# A nanobody at the C-terminal surface of ThiS

The starting design is a 126-residue nanobody (VHH) against ThiS, a thiamine biosynthesis protein from Desulfosarcina alkanivorans. All structures and binding outcomes here are computed predictions, and none comes from an assay.

Target sequence: MPGGVRGGGREAPLYSIGQLPLGAKIQGNGSVEETMDIQLNGRRTSVATGTTIGDLIRAKDLDPTTVVVERNLAIVASADWDRITLQGNDTLEILRFVGGG

Starting binder: QVQLQESGGGLVAAGGSLRLSCAASGNIYRILQMGWYRQAPGKERELVASILVGGITNYADSVKGRFTISRDNAKNTVYLAMASLKPEDTAVYYCAAGIRLRPGAGLPGLNVKQYWGQGTQVTVSS

Co-folded model of the target and the binder:
């Protein structure tokens, strides 16, 4: 039985990326450090203006073949991640199953 | 709310085959991932196979070449075809899915949650 009683909440959701809202800011281009807020996995997160989805995936060191990205409720294929620059108030879900070992 | 219903487990001799099924039902907007975990007595639960909404599959090294995950999107059902079974594959197998629910009252934007089945026992005898 996974984590005890159902409905639970005892285990963290396996599809969530831990807590990395990138707790520090991500620097997108280096010339001016402007930031904007997005919702990443349900948490308000500050990112540098100019940050792409691909930049976030690389910063989290995620294998693109194991990850699903949904931006504003639309699936974004990995081939498009470097073409999509995040915008303020985007809702981004980055999901993968957590492996056992 | 979502439920995952597993079936297909049982006892099989080494070298044999089984096919597990897991059907998801409930207030589903989109299934983002489905997959199978297993937990043998005294061991941690491990991911066995997964399939993403775009169709990409992943397998644990210990099952590559012997197990095949597939999905029937019309039925919200994932399958695990297990061949060349070994006693080491004995475990409770759990279906898991990452699912976005349909919003209530027309509001969008709910988080994706992970759901689990109750588990089905697979026992491979020597």
């Amino acid at each position: 039985m996974p984590g005890g009683v159902r409905g639970g909440g005892r285990e963290a959701p396996l599809y969530s990326i831990g807590q990395l809202p990138l707790g520090a800011k991500i620097q997108g281009n280096g010339s001016v450090e402007e930031t904007m807020d997005i919702q990443l996995n349900g948490r308000r997160t500050s990112v540098a203006t100019g940050t792409t989805i691909g930049d976030l995936i690389r910063a989290k060191d995620l294998d693109p073949t194991t990850v699903v990205v949904e931006r504003n409720l639309a699936i974004v294929a990995s081939a498009d991640w470097d073409r999509i620059t995040l915008q303020g108030n985007d809702t981004l879900e980055i999901l993968r199953f957590v492996g056992g070992g | 709310q979502v439920q995952l219903q597993e079936s297909g487990g049982g006892l099989v001799a080494a070298g044999g085959s089984l096919r597990l099924s897991c059907a998801a039902s409930g207030n589903i907007y989109r299934i983002l991932q489905m997959g199978w975990y297993r937990q043998a007595p005294g061991k941690e639960r491990e991911l066995v196979a997964s399939i993403l909404v775009g169709g990409i599959t992943n397998y644990a090294d210990s099952v590559k070449g012997r197990f095949t995950i597939s999905r029937d999107n019309a039925k919200n059902t994932v399958y695990l075809a297990m061949a060349s079974l070994k006693p080491e594959d004995t475990a409770v197998y759990y279906c898991a899915a990452g699912i976005r629910l349909r919003p209530g009252a027309g509001l969008p934007g709910l988080n994706v949650k992970q759901y689990w089945g109750q588990g089905t026992q697979v026992t491979v005898s020597s």

Numbering runs sequentially along each chain, without an antibody scheme. The binder's Gln33, Tyr37, Leu47, Ser50, Ala96 and Gln114 gather around target Phe97. Nearby, its Leu32, Leu52 and Val53 cover target Val68, while its Arg30 and Arg100 form salt bridges with target Glu70.

## The loops over target Val68 and Glu70

Trial 1 introduces p.Leu32Phe in CDR1, which makes for a far worse predicted binder. Leucine rests against target Val68, Glu70 and Leu95, but with phenylalanine the complex cannot be placed reliably. The rigid ring probably needs more room than this spot offers.

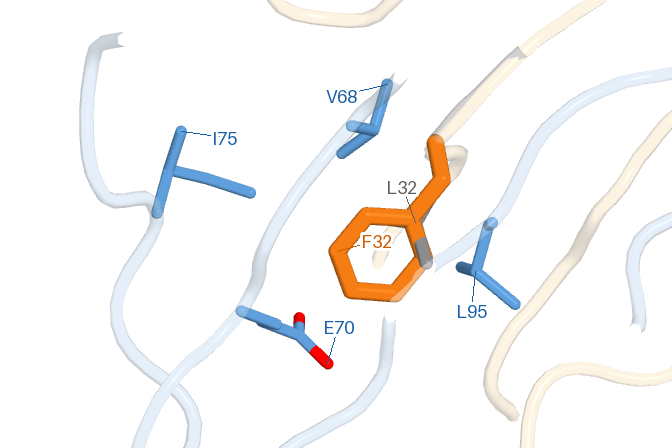
The p.Leu32Phe variant is overlaid on the earlier pose near target Val68, Glu70, Ile75 and Leu95, with the old side chain gray, the new orange and the target blue. These views use one predicted model apiece and draw its polar contacts as dashes; the text follows the consensus of the predictions, so the two can differ.

In trial 2, p.Leu52Tyr in CDR2 is predicted to yield a looser binder than the starting design. Leucine lies against target Thr66 and Val68, whereas the variant has no dependable binding geometry. A larger aromatic side chain with a polar tip may suit this surface less well than a compact, nonpolar one.

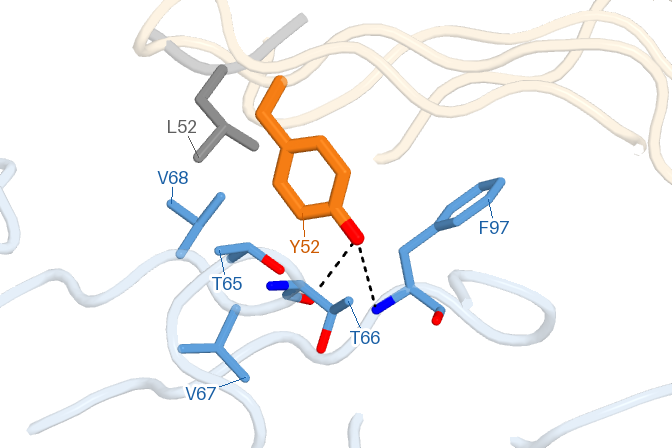
The replacement p.Leu52Tyr is shown with target Thr65, Thr66, Val67, Val68 and Phe97.

For trial 3, p.Arg100Asn in CDR3, we'd expect much weaker binding than the starting design's. Arginine pairs with target Glu70 and leans on Leu73, and the variant's placement is uncertain. Asparagine is short and neutral, so it plausibly lacks both the reach and the charge for that pairing.

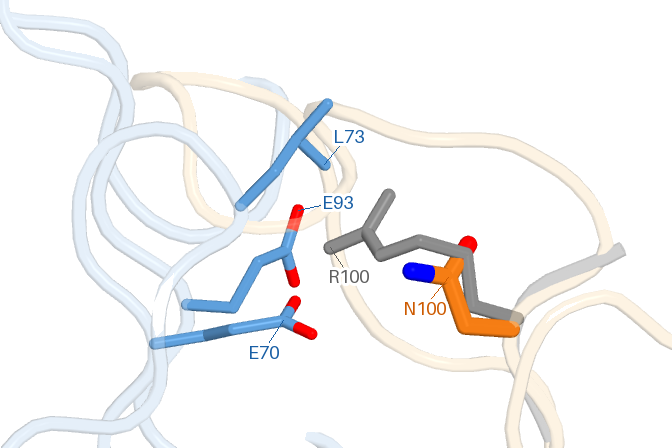
The p.Arg100Asn variant is overlaid on the earlier pose near target Glu70, Leu73 and Glu93.

Trial 4 combines p.Tyr29Phe in CDR1 with p.Leu52Gln, and the variant is modelled to bind worse. Binder Tyr29 only grazes target Leu73, while Leu52 sits on Thr66 and Val68. No trustworthy arrangement emerges for the variant. Losing leucine's nonpolar fit would agree with trial 2, but the replacements cannot be judged separately. The starting design remains the best design so far.

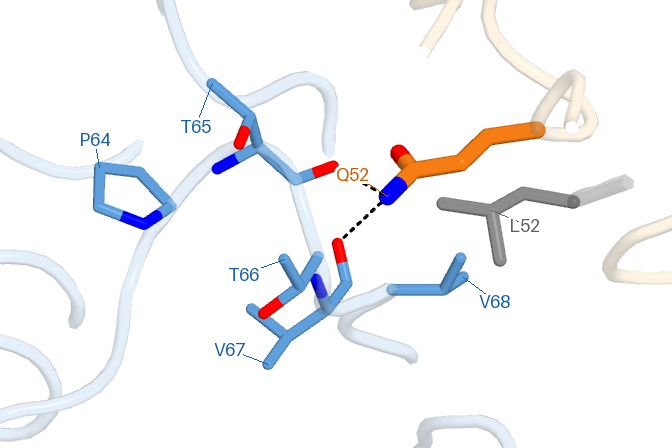
The replacement p.Leu52Gln is shown with target residues Pro64 through Val68.

## The surface around target Phe97

Trial 5 pairs p.Ile56Ser in CDR2 with p.Gly98Ile in CDR3, which together likely favor complex formation by a large margin. Binder position 56 skims target Thr65 before and after. Gly98 hardly meets target Phe97, whereas isoleucine lies against Leu95, Arg96 and Phe97, suggesting that it fills an empty hydrophobic space. Neither replacement is tested alone, so that explanation is tentative.

The binder also shifts. Its Leu52 reaches target Thr65, and its Gln114 gains packing and a backbone hydrogen bond with target Val98. Its Gln33 loses contact with target Val68 and Arg96, along with a hydrogen bond to the Leu95 backbone. Both replacements are carried forward.

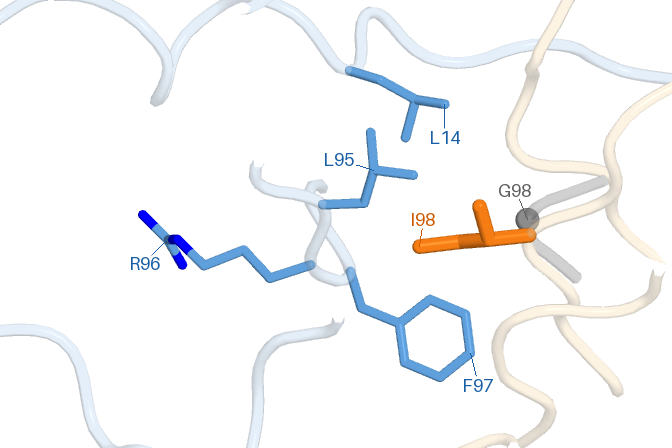
The replacement p.Gly98Ile is shown with target Leu14, Leu95, Arg96 and Phe97.

For trial 6, p.Val53Met in CDR2 with p.Gln114Met in CDR3, the prediction is greatly weakened binding relative to the best design so far. Binder Val53 touches target Val68 and Ile75. Gln114 touches target Ala12, Phe97 and Val98 and hydrogen-bonds to the Val98 backbone. The variant cannot be positioned with confidence. Methionine cannot replace an amide's hydrogen bonding and may be too long at 53, so either change could be responsible.

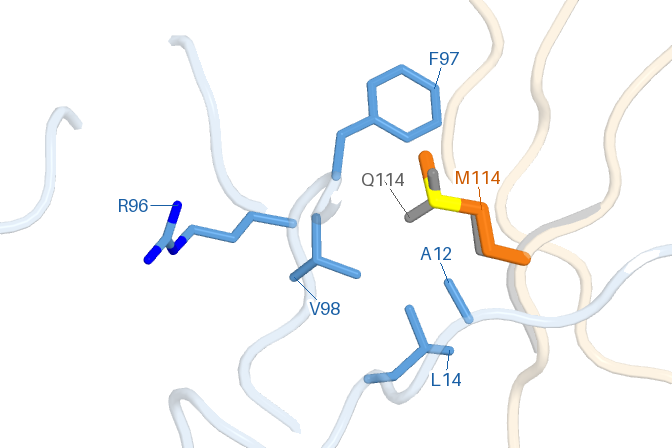
The p.Gln114Met replacement is overlaid on the earlier pose near target Ala12, Leu14, Arg96, Phe97 and Val98.

In trial 7, p.Gln33Leu in CDR1 makes for a better predicted binder. Glutamine by now packs only against target Phe97, while leucine reaches Val68, Leu95 and Arg96 as well. A branched hydrocarbon appears to suit this largely nonpolar patch better than an amide does. Binder Asn58 also gains a hydrogen bond to target Thr65, and Leu33 joins the best design so far.

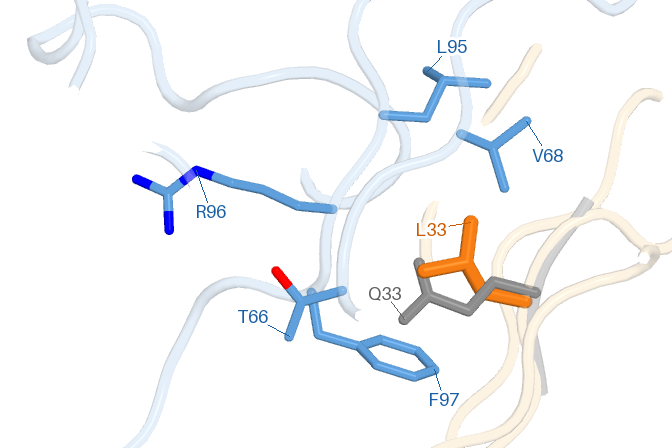
The replacement p.Gln33Leu is shown with target Thr66, Val68, Leu95, Arg96 and Phe97.

Trial 8 applies p.Arg30Lys in CDR1 and p.Arg100Gly, yielding a far looser binder in the model. Each arginine forms a salt bridge with target Glu70. Lysine keeps the contact with target Ile75 but loses the bridge despite its positive charge, and glycine makes no lasting contact. The binder shifts, separating its Leu33 from target Leu95 and its Glu44 from target Gly101. Leaving Glu70 unpaired is a likely cause, though each replacement's share is unknown.

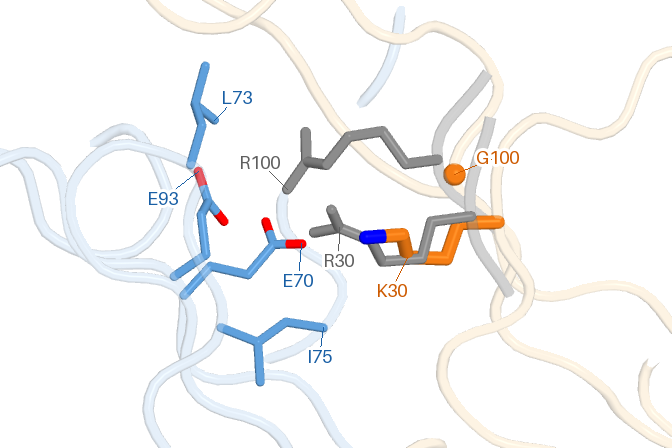
The replacements p.Arg30Lys and p.Arg100Gly are shown with target Glu70, Leu73, Ile75 and Glu93.

For trial 9, p.Leu33Asn, we'd expect weaker binding than that of the best design so far. Asparagine resembles leucine in size but is polar, and it retains only target Phe97, giving up Val68, Leu95 and Arg96. The binder moves, and its Gln114 stops packing against target Val98. This supports the idea that position 33 needs nonpolar surface.

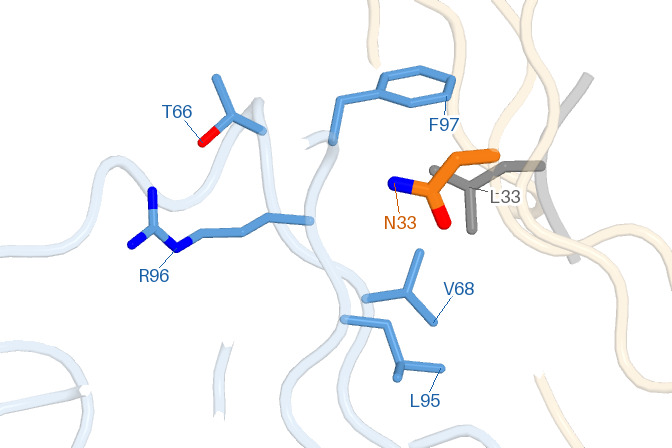
The replacement p.Leu33Asn is shown with target Thr66, Val68, Leu95, Arg96 and Phe97.

The trial 10 variant, p.Leu33Ser with p.Ser56Ala, is predicted to bind much worse. Ser33 likewise keeps only target Phe97, while Ala56 settles against target Thr65, which serine merely brushes. Packing is also lost between binder Arg45 and target Gly100, and between binder Gln114 and target Val98. A small polar residue at 33 probably leaves the patch underfilled, although a cost from Ala56 is not excluded. The trial 7 design stays in place.

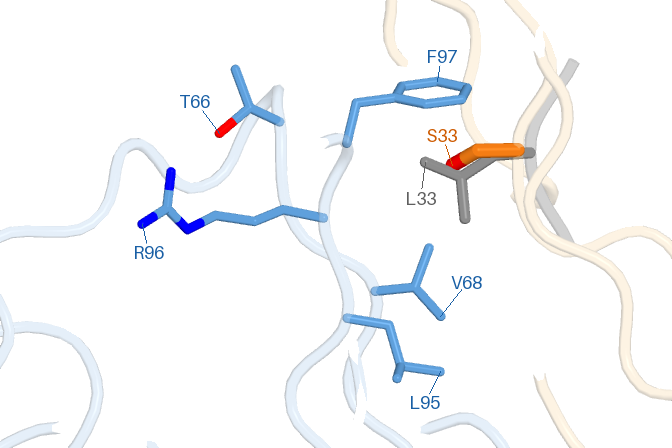
The replacement p.Leu33Ser is shown with target Thr66, Val68, Leu95, Arg96 and Phe97.

## The surface from target Val68 to Ile75

In trial 11, p.Leu32Ala likely favors complex formation. Leucine at this stage touches target Glu70, Ile75 and Leu95, whereas alanine touches Val68 as the binder shifts. Binder Arg30 adds packing against Glu70, and binder Glu44 leaves target Gly101. Taken with trial 1, this suggests a cramped position where a smaller side chain lets its neighbors seat better. Ala32 is carried forward.

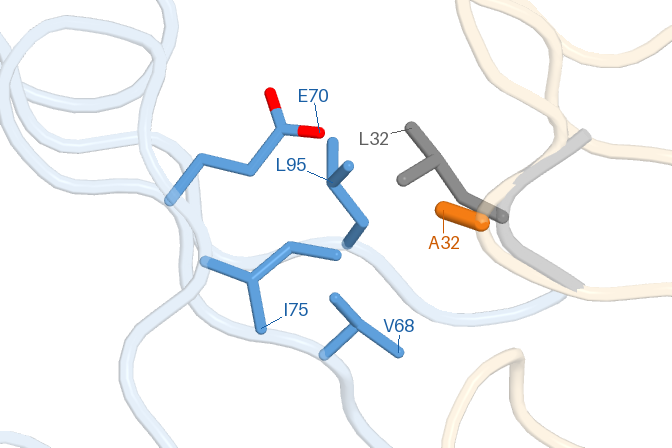
The replacement p.Leu32Ala is shown with target Val68, Glu70, Ile75 and Leu95.

For trial 12, p.Leu33Val with p.Arg100Ser, computed binding is much weakened relative to the best design so far. Leucine spans the target patch from Val68 to Phe97, and arginine engages target Glu70 and Leu73. The variant has no reliable placement. Valine may be too short, but trial 3 suggests that losing Arg100 could suffice, so little can be concluded about valine itself.

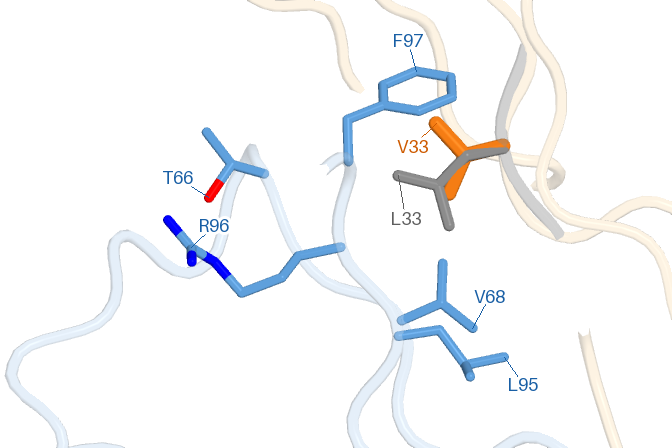
The p.Leu33Val replacement is overlaid on the earlier pose near target Thr66, Val68, Leu95, Arg96 and Phe97.

Trial 13 brings p.Val53Leu together with p.Ala97Trp in CDR3, making for a far worse predicted binder. Binder position 53 still meets target Ile75, and position 97 still only grazes target Phe97. Binder Arg100 gains a salt bridge with target Glu93, while Arg30 loses its packing against target Glu70. These modest changes do not explain so large a decline.

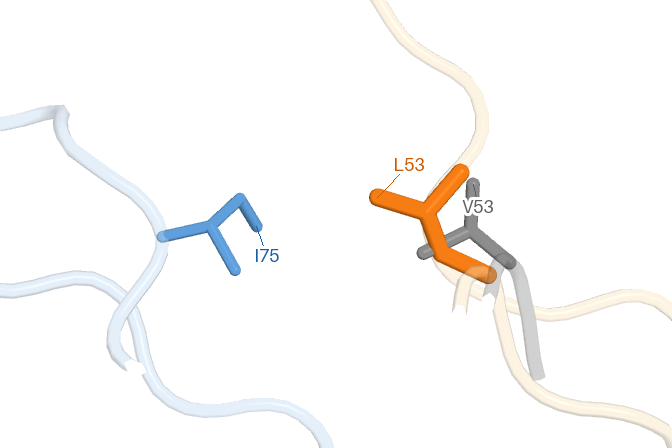
The replacement p.Val53Leu is shown with target Ile75, with the old binder overlaid on the new pose.

## The CDR2 edge and the CDR3 contact with target Leu95

In trial 14, p.Thr57Leu in CDR2 yields a predicted binder about equivalent to the best design so far. Threonine brushes target Thr65, leucine has no persistent target contact, and binder Arg30 loses its packing against target Glu70. Position 57 seems too peripheral for added hydrophobicity to help, and the replacement is not kept.

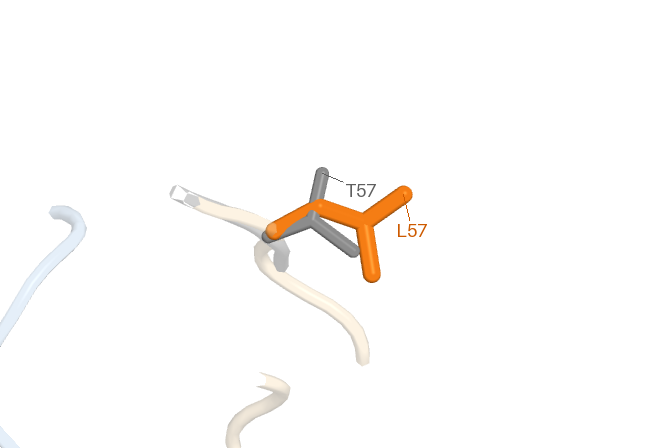
The replacement p.Thr57Leu is shown with no target residue close enough to be drawn.

For trial 15, p.Asn58Lys in CDR2, we'd expect binding on par with the best design so far. Lysine trades asparagine's hydrogen bond to target Thr65 for a salt bridge with Asp63, keeping contact with Thr66. The polar interactions may be of similar value, and Asn58 stays.

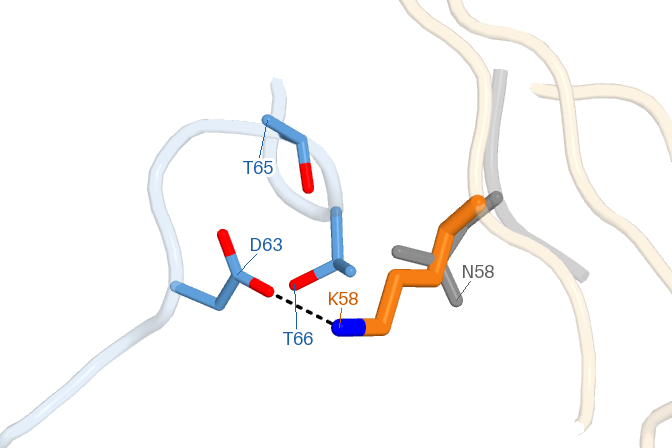
The replacement p.Asn58Lys is shown with target Asp63, Thr65 and Thr66.

The trial 16 variant, p.Val112Asp in CDR3, is modelled to bind far worse. Valine rests on target Leu95, while the variant has no convincing arrangement. Aspartate would put a negative charge against a hydrophobic residue and near target Glu70 and Glu93, both plausible penalties.

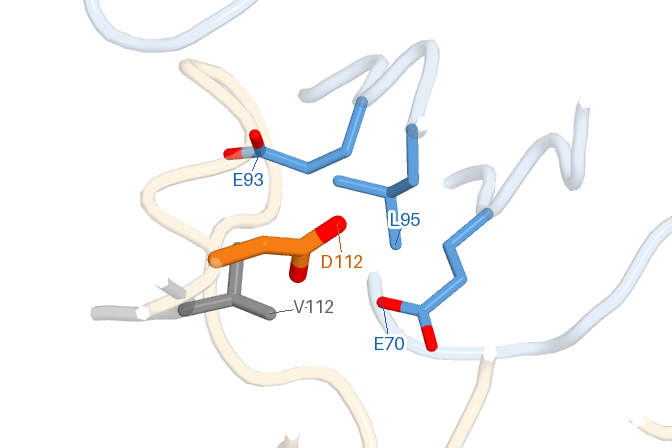
The p.Val112Asp variant is overlaid on the earlier pose near target Glu70, Glu93 and Leu95.

## The whole interface

The best design overall comes from trial 11 and carries p.Leu32Ala, p.Gln33Leu, p.Ile56Ser and p.Gly98Ile. Its interface is modelled with confidence, and it is predicted to bind far better than the starting design.

Final binder: QVQLQESGGGLVAAGGSLRLSCAASGNIYRIALMGWYRQAPGKERELVASILVGGSTNYADSVKGRFTISRDNAKNTVYLAMASLKPEDTAVYYCAAIIRLRPGAGLPGLNVKQYWGQGTQVTVSS

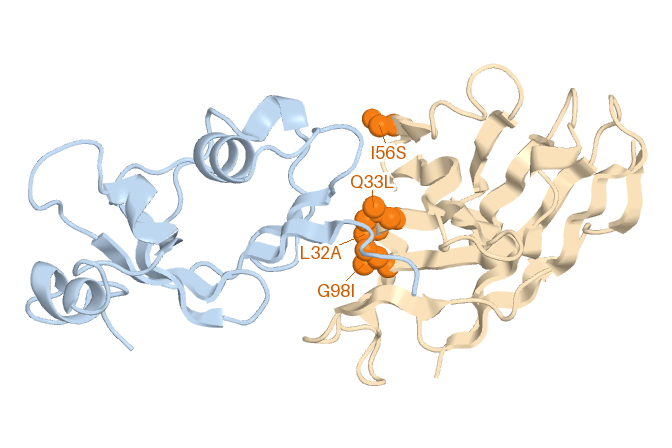
The whole final complex shows the target in pale blue, the binder in pale orange and the side chains that differ from the start as orange spheres.

The predictions favor hydrophobic cover for target Val68, Leu95 and Phe97. On the binder, that means leucine at 33 and 52, valine at 112 and a residue as small as alanine at 32. Isoleucine at 98 probably helps too, though its evidence is shared with Ser56. They also favor a long, positive arginine at 100 facing target Glu70. Retaining Arg30, Val53 and Gln114 is prudent, though each is changed only in combination. Binder Tyr37, Leu47, Ser50 and Ala96 surround target Phe97 but remain untested, while positions 57 and 58 tolerate the replacements tried.

The predictions weigh against aromatic bulk at binder positions 32 and 52, polar side chains at 33, negative charge at 112, and any loss of the pairing between binder Arg100 and target Glu70.